Refining a minibinder against an Enterococcus PTS EIIA protein

The starting design is a helical, 64-residue minibinder that rests its first and third helices against a PTS EIIA type-4 domain-containing protein from Enterococcus. All structures and effects on binding described here come from calculation, not experiment.

Target sequence: MIGIIIATHDHLAESLLKTAEAILGDQSCVETLNIEPGATGIQAKVEQVAEQVLKENDELIWLVDMFGGTPFRYASYCMMDDPRQALVTGVNLPMLLQALVNREITAKKLAQLLELEGKQTIRRI

Starting binder: MTRKERKRREFEREMAEELRAEIAADPDEAYNPLVRARLEFLAGDPDGSPEAREFGREILRATQ

Predicted complex (target, then binder):
């Protein structure tokens, strides 16, 4: 099964999970990392949370808010060259819901699914 | 250099190539905050590609 880490600027991760759980009910093996301005020790914290998730799950997926942002910097370094980990940028509520209901595939396949379906859920009217 | 470090550098070279093409196609993209976040990532990553780092710094300096 895939563990999920939502890592964002400020408290966006916490709010996304709270909203998703209001829709789906309580979820297990999902962690939030709220990275505040001026935070220190971020790399060590990121590595620690990833290790804790991988003790309970075979694989993990990072959902981060912004490509190139601080959460991306540290999570991408953590996951680099680790076949158990995947990462997707641009997390939003539909993406998180999709991740939570598709945890029985590989993390790499889930990342591909989220990228493809994320693009399809964004429509202009 | 470790395999992790090599993959990081390769990833950043590819990212820099994509950014270069994106900005060449539309120079105003160098002012887009999402493009700038990626430029700042490259410019400030001590573990990444030196070439990508210099590219990020050059664009950010030129567009201050």
């Amino acid at each position: 099964m895939i563990g999920i880490i939502i890592a964002t600027h400020d408290h966006l991760a916490e709010s996304l999970l709270k909203t998703a759980e209001a829709i789906l009910g309580d979820q297990s093996c999902v962690e939030t990392l709220n990275i505040e301005p001026g935070a220190t020790g971020i790399q060590a914290k990121v590595e620690q949370v990833a290790e804790q998730v991988l003790k309970e799950n075979d694989e993990l997926i990072w959902l981060v808010d912004m490509f190139g942002g601080t959460p991306f910097r540290y999570a991408s370094y953590c996951m680099m060259d680790d076949p158990r980990q995947a990462l997707v940028t641009g997390v939003n509520l539909p993406m998180l819901l999709q991740a939570l209901v598709n945890r029985e595939i590989t993390a790499k396949k889930l990342a591909q699914l989220l990228e493809l379906e994320g693009k399809q859920t964004i429509r202009r009217i | 250099m470790t395999r992790k470090e090599r993959k990081r550098r390769e990833f950043e070279r590819e990212m820099a190539e994509e950014l270069r093409a994106e900005i060449a196609a539309d120079p105003d993209e160098a002012y887009n905050p999402l493009v700038r976040a990626r430029l700042e990532f490259l410019a400030g990553d001590p573990d990444g590609s030196p070439e990508a780092r210099e590219f990020g710094r050059e664009i950010l300096r030129a567009t201050q």

The site on the target consists of a loop (M66 to G69), a helix (F72, R73, S76, Y77, C78) and another loop (M80, D81). Every residue numbered 66 or higher below is the target's, and the rest are the binder's.

The binder's F11, M15 and F41 cover the hydrophobic patch around target F67 and F72. Its R3 and K7 form salt bridges with target D81, while K4, R8 and D47 surround target Y77. Each round alters the baseline, meaning the best design so far, and is compared with it.

Round 1. D45->N + D47->Y changes two binder loop residues: D45 grazes target R73, and D47 lies against Y77. Predicted binding is reduced, so the starting design stays. The variant cannot be placed reliably, though removing two negative charges near a target arginine may cost some attraction.

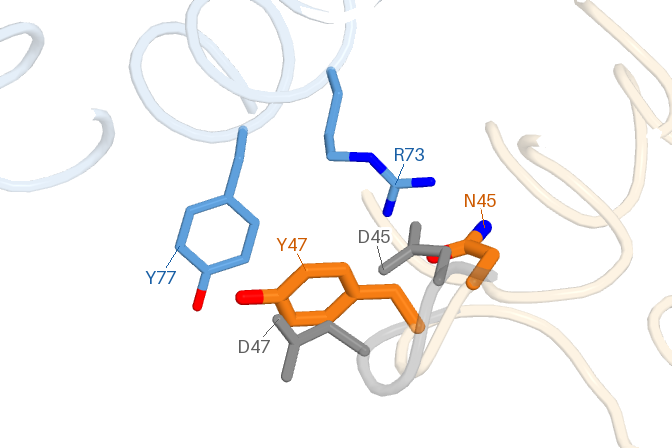
D45->N + D47->Y overlaid on the baseline pose near target R73 and Y77, with old side chains gray, new ones orange and target residues blue. Each close-up shows one of several predicted models, with close polar atoms joined by dashes; a bond that most other predictions lack is treated as absent in the text.

Round 2. M15->K + F41->Y alters helix 1 where it meets target F67 and helix 3 where it meets G68, F72 and R73. The calculation disfavors the pair. Both new residues keep those neighbors, but position 41 loses its backbone hydrogen bond to R73, and binder L34 and A37 leave M66, suggesting that helix 3 sits less snugly.

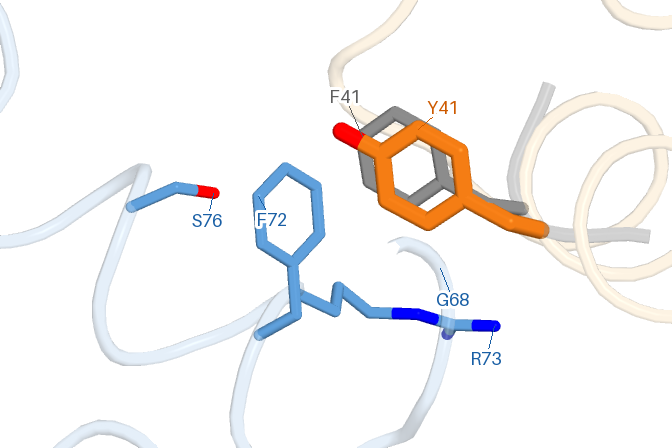
F41->Y beside target G68, F72, R73 and S76.

Round 3. R3->H + D45->Q replaces a helix 1 salt bridge partner of target D81 and the loop residue skimming R73. This is expected to hurt badly. No trustworthy pose emerges, but histidine, shorter and mostly neutral, is probably a poor substitute for arginine opposite an aspartate.

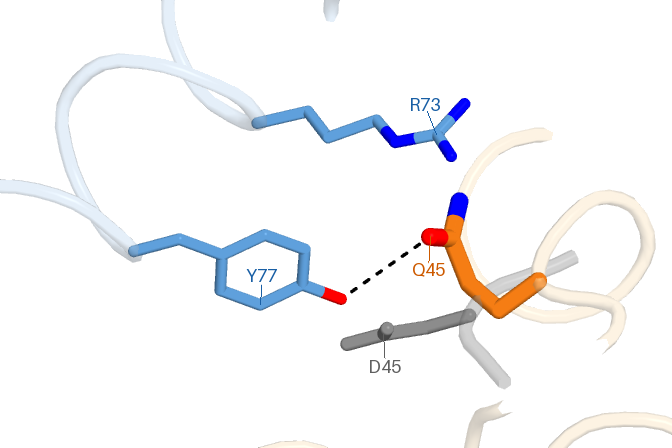
D45->Q near target R73 and Y77.

Round 4. K7->H + R8->L falls in helix 1. K7 touches target M80 and pairs with D81, while R8 leans on Y77 and hydrogen-bonds to S76 and the R73 backbone. Predicted binding is greatly reduced. The pose is uncertain, and with two positive charges removed together, neither change can be singled out.

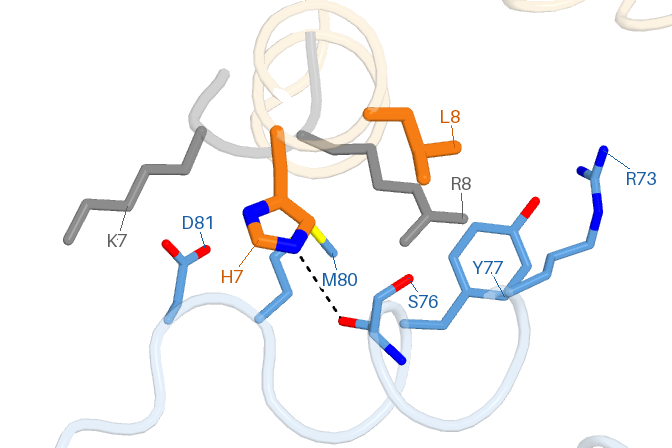
K7->H + R8->L with target R73, S76, Y77, M80 and D81.

Round 5. F11->I + F41->S swaps the helix 1 ring touching target F67, F72 and M80, and the helix 3 ring over G68, F72 and R73. The pair is predicted to be harmful. Its contacts cannot be read reliably, but smaller side chains would plausibly leave the hydrophobic patch underfilled.

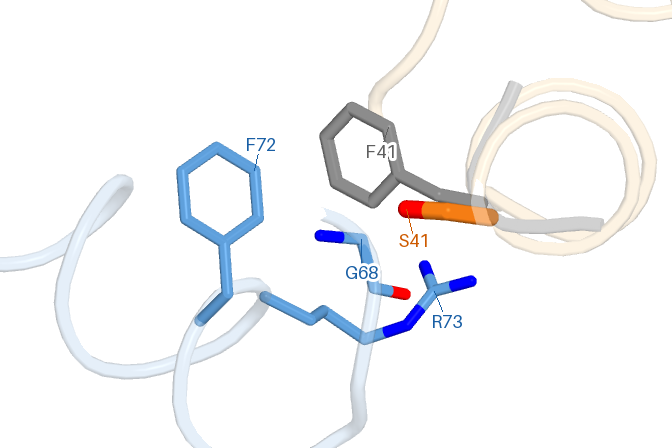
F41->S overlaid on the baseline pose, with target G68, F72 and R73.

Round 6. R8->M + G44->A replaces the arginine contacting target R73, S76 and Y77, and a helix 3 glycine whose backbone hydrogen-bonds to R73. It is strongly disfavored by the calculation, with no dependable pose. Glycine allows tight spacing and backbone angles that alanine may not, although this round cannot separate the two changes.

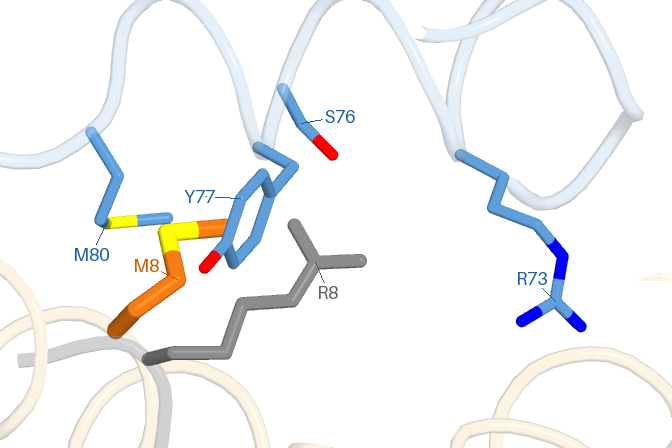
R8->M overlaid on the baseline pose, with target R73, S76, Y77 and M80.

Round 7. K4->D + R8->W changes that arginine along with a helix 1 lysine that touches target Y77 and M80 and hydrogen-bonds to the Y77 backbone. Predicted binding drops sharply. The placement is unresolved; an acid near target D81 could be repelled, and tryptophan could be too bulky.

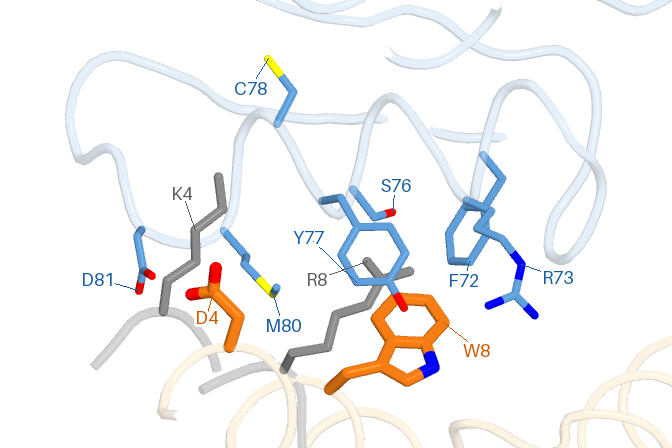
K4->D + R8->W with target residues including S76, Y77, M80 and D81.

Round 8. R8->T + R38->S shortens two arginines, one beside target S76 and Y77, the other reaching from helix 3 to F67. The combination is predicted to be very harmful. There is no firm pose to inspect, but such short side chains may fail to reach the target.

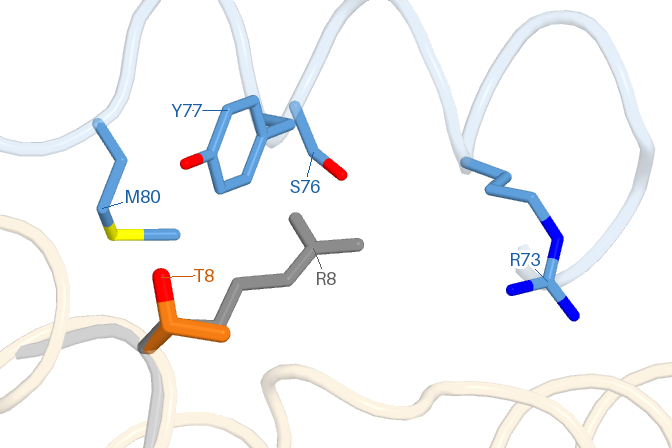
R8->T overlaid on the baseline pose, with target R73, S76, Y77 and M80.

Round 9. R8->M + E12->Q replaces the arginine hydrogen-bonded to target R73 and S76, plus a helix 1 glutamate with no steady contact. Predicted binding is improved, and this becomes the baseline. M8 lies across S76, Y77 and M80, and Q12 brushes Y77. Binder D45 now touches and hydrogen-bonds to Y77, while K4 stops packing against it and G44 loses its bond to R73. Flexible nonpolar packing apparently can replace the arginine's hydrogen bonds, though the credit is shared. The contrast with round 6 suggests that G44->A hurts, E12->Q helps, or both.

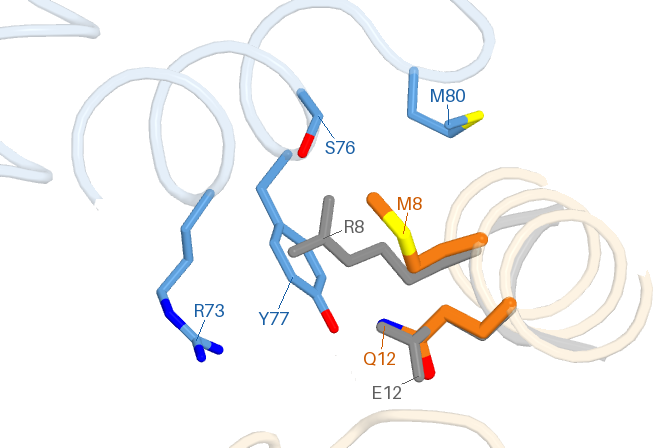
R8->M + E12->Q with target R73, S76, Y77 and M80.

Round 10. F11->H + R38->F changes two neighbors of target F67, with F11 also touching F72 and M80. The calculation strongly disfavors it and gives no reliable placement. A more polar ring at position 11 probably suits these greasy surroundings poorly.

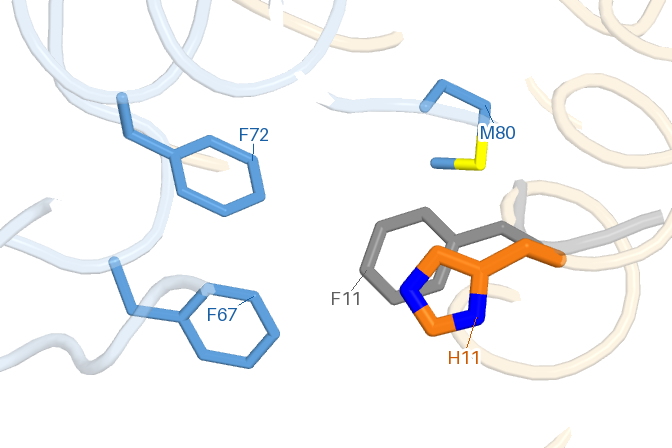
F11->H overlaid on the baseline pose, with target F67, F72 and M80.

Round 11. F41->Y + D47->G adds a hydroxyl to the ring against target G68, F72 and R73, and trims a loop residue that now only grazes Y77. Predicted binding is essentially unchanged, so the baseline stays. Y41 keeps the same contacts, including the backbone hydrogen bond to R73. Tyrosine thus looks tolerable, casting suspicion on M15->K in round 2, although the backgrounds differ.

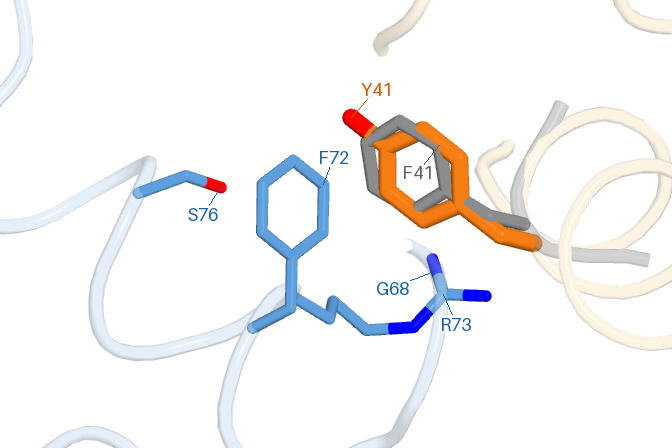
F41->Y with target G68, F72, R73 and S76.

Round 12. K7->Q + F11->V replaces a lysine paired with target D81 and the ring among F67, F72 and M80. A large reduction in binding is predicted. The pose is unreliable, but a lost charge pair and thinner hydrophobic cover are both plausible causes.

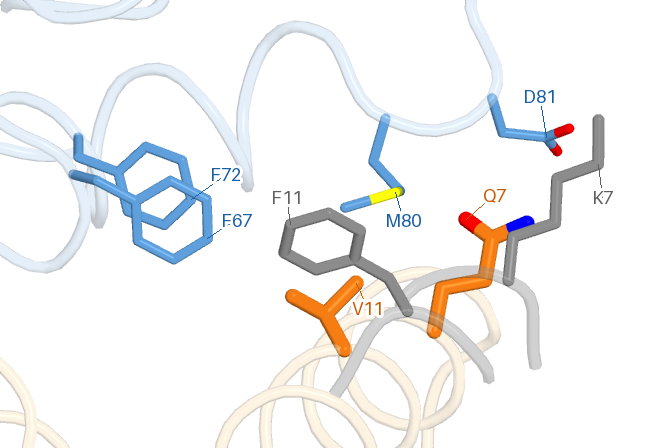
K7->Q + F11->V with target F67, F72, M80 and D81.

Round 13. R3->E + D45->K reverses two charges: R3 pairs with target D81, and D45 hydrogen-bonds to Y77. This is expected to hurt considerably. E3 puts a negative charge close to D81, and K45 merely skims R73 and Y77. Repulsion and the lost hydrogen bond likely outweigh binder K4's renewed packing against Y77.

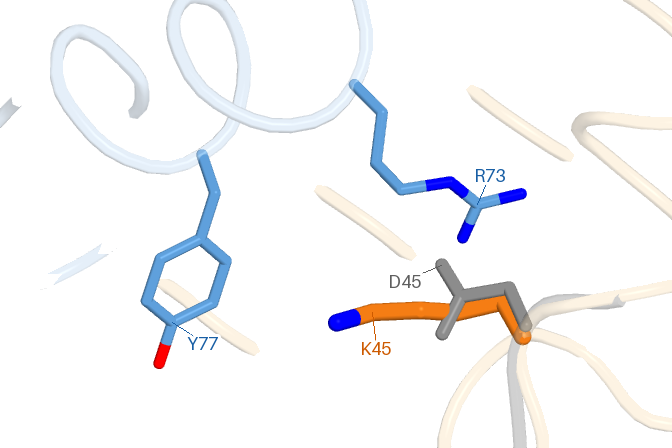
D45->K near target R73 and Y77.

Round 14. R3->N + Q12->I changes the same partner of target D81 and the glutamine at the edge of Y77. Predicted binding is much reduced, and the placement is doubtful. As in rounds 3 and 13, position 3 loses its positive charge, which points to the salt bridge as important.

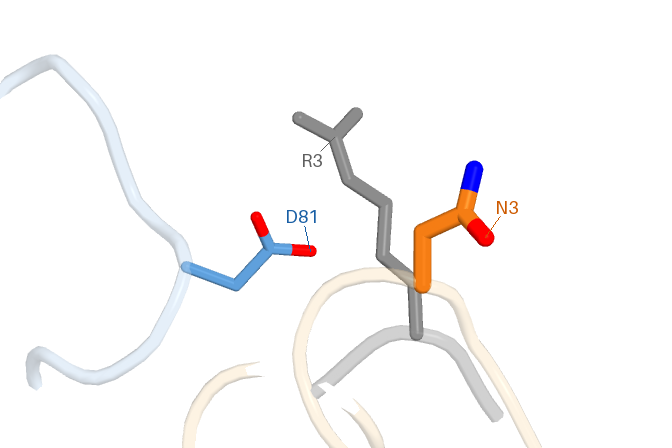
R3->N overlaid on the baseline pose beside target D81.

Round 15. E29->R + A37->P alters a helix 2 residue with no steady contact and a helix 3 alanine against target M66. The calculation favors the pair, and both changes join the baseline. P37 touches G68 as well as M66, while R29 stays off the interface. Proline's compact ring may fit well against the glycine-containing loop, but an indirect effect of R29 remains possible.

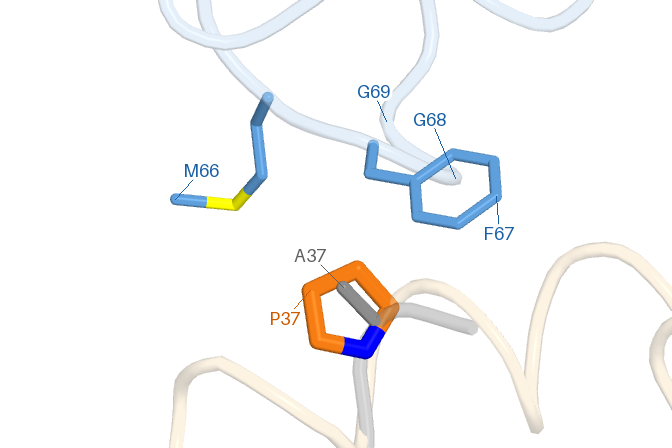
A37->P with target M66, F67, G68 and G69.

Round 16. R38->F + F41->W puts new rings on helix 3, where R38 meets target F67 and F41 meets G68, F72 and R73. Predicted binding is reduced. F38 adds G68 and W41 reaches Y77, with new hydrogen bonds from K4 to the C78 backbone and from the P37 backbone to R73. However, position 41 loses G68 and its bond to R73, F11 leaves F67, and P37 leaves G68. The extra bulk seems to disturb the existing fit.

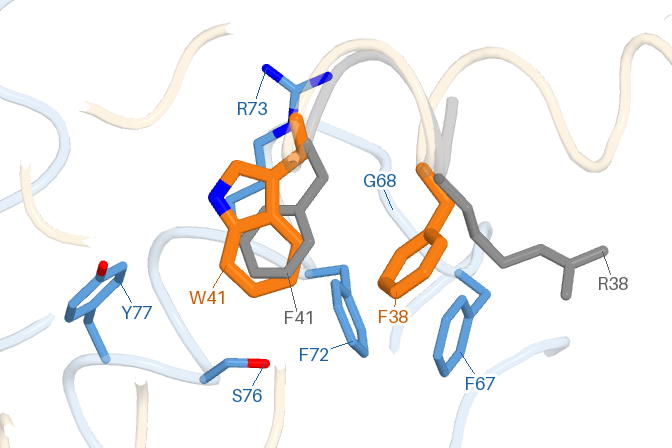
R38->F + F41->W with target F67, G68, F72, R73, S76 and Y77.

Round 17. M8->V + D45->Q replaces the methionine spanning target S76, Y77 and M80, and the aspartate bonded to Y77. It is predicted to be very harmful. V8 misses S76, Q45 gives up Y77 and only brushes R73, and F41 loses its backbone bond to R73. Although K4 regains packing against Y77, the hold on the target helix probably loosens.

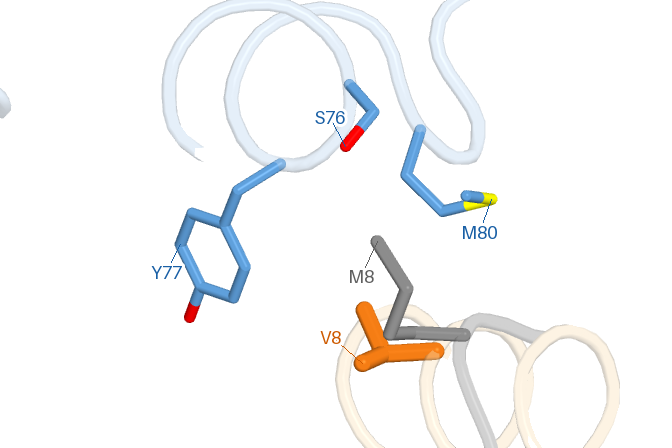
M8->V with target S76, Y77 and M80.

Round 18. M8->S + R38->Q changes the same methionine and the arginine resting on target F67. The calculation disfavors this variant. Q38 keeps F67, but S8 hardly reaches Y77 and M80, and D45 loses Y77. Added K4 contacts with Y77 and C78 apparently cannot make up for the shorter side chain.

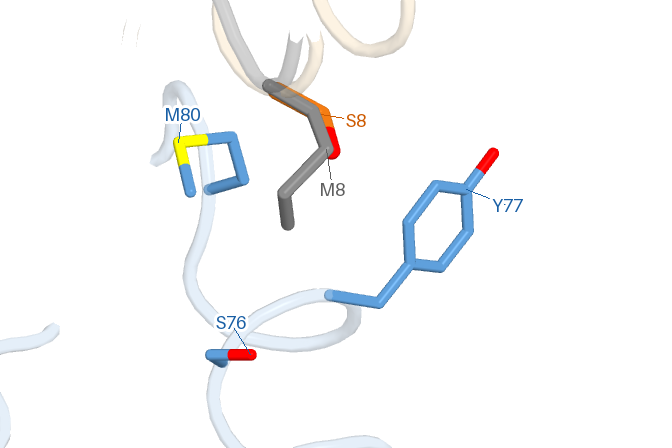
M8->S with target S76, Y77 and M80.

Round 19. L34->V + R53->Y alters a loop leucine, by now only just in reach of target M66, and a helix 4 arginine with no steady contact. The pair is expected to help and is carried forward. Neither new residue steadily touches the target. Elsewhere, K4 gains contact with D81, and D45 stops packing against Y77 but keeps its hydrogen bond. These contacts do not readily explain the gain.

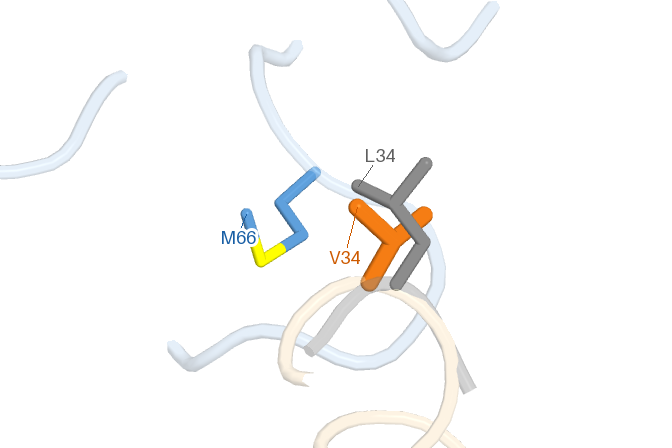
L34->V near target M66.

The best design overall combines R8->M + E12->Q + E29->R + L34->V + A37->P + R53->Y. Its predicted binding is greatly improved over the start, and its interface is modelled with confidence.

Final binder: MTRKERKMREFQREMAEELRAEIAADPDRAYNPVVRPRLEFLAGDPDGSPEAYEFGREILRATQ

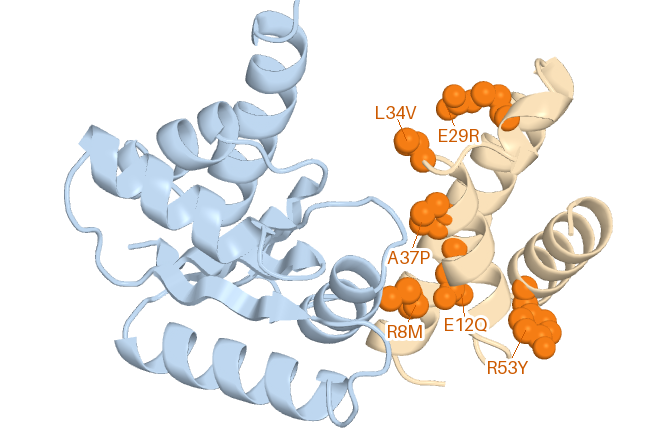
The final complex, with the target pale blue, the binder pale orange and side chains that differ from the start as orange spheres.

So what does this target want? Since changes always come in pairs, preferences at single positions are inferences. The predictions favor a hydrophobic center, with binder F11, M15 and F41 over target F67 and F72, and F11 extending to M80. Tyrosine can be tolerated at 41, but variants with serine or tryptophan there, lysine at 15, or smaller or more polar residues at 11 are disfavored.

Along the target helix, the calculation favors a long, flexible, nonpolar methionine at 8, accompanied by Q12, to span S76, Y77 and M80. Variants with short, branched or very bulky replacements fare worse. It also favors keeping G44, an aspartate at 45 to hydrogen-bond to Y77, and the backbone of E40 and F41 within bonding distance of R73.

At the edges, the predictions favor compact P37 against target M66 and G68, the long R38 side chain over F67, and positive R3, K4 and K7 around M80 and D81. R3 supplies the salt bridge that persists in the final model, so avoid neutralizing it or placing an acid opposite D81.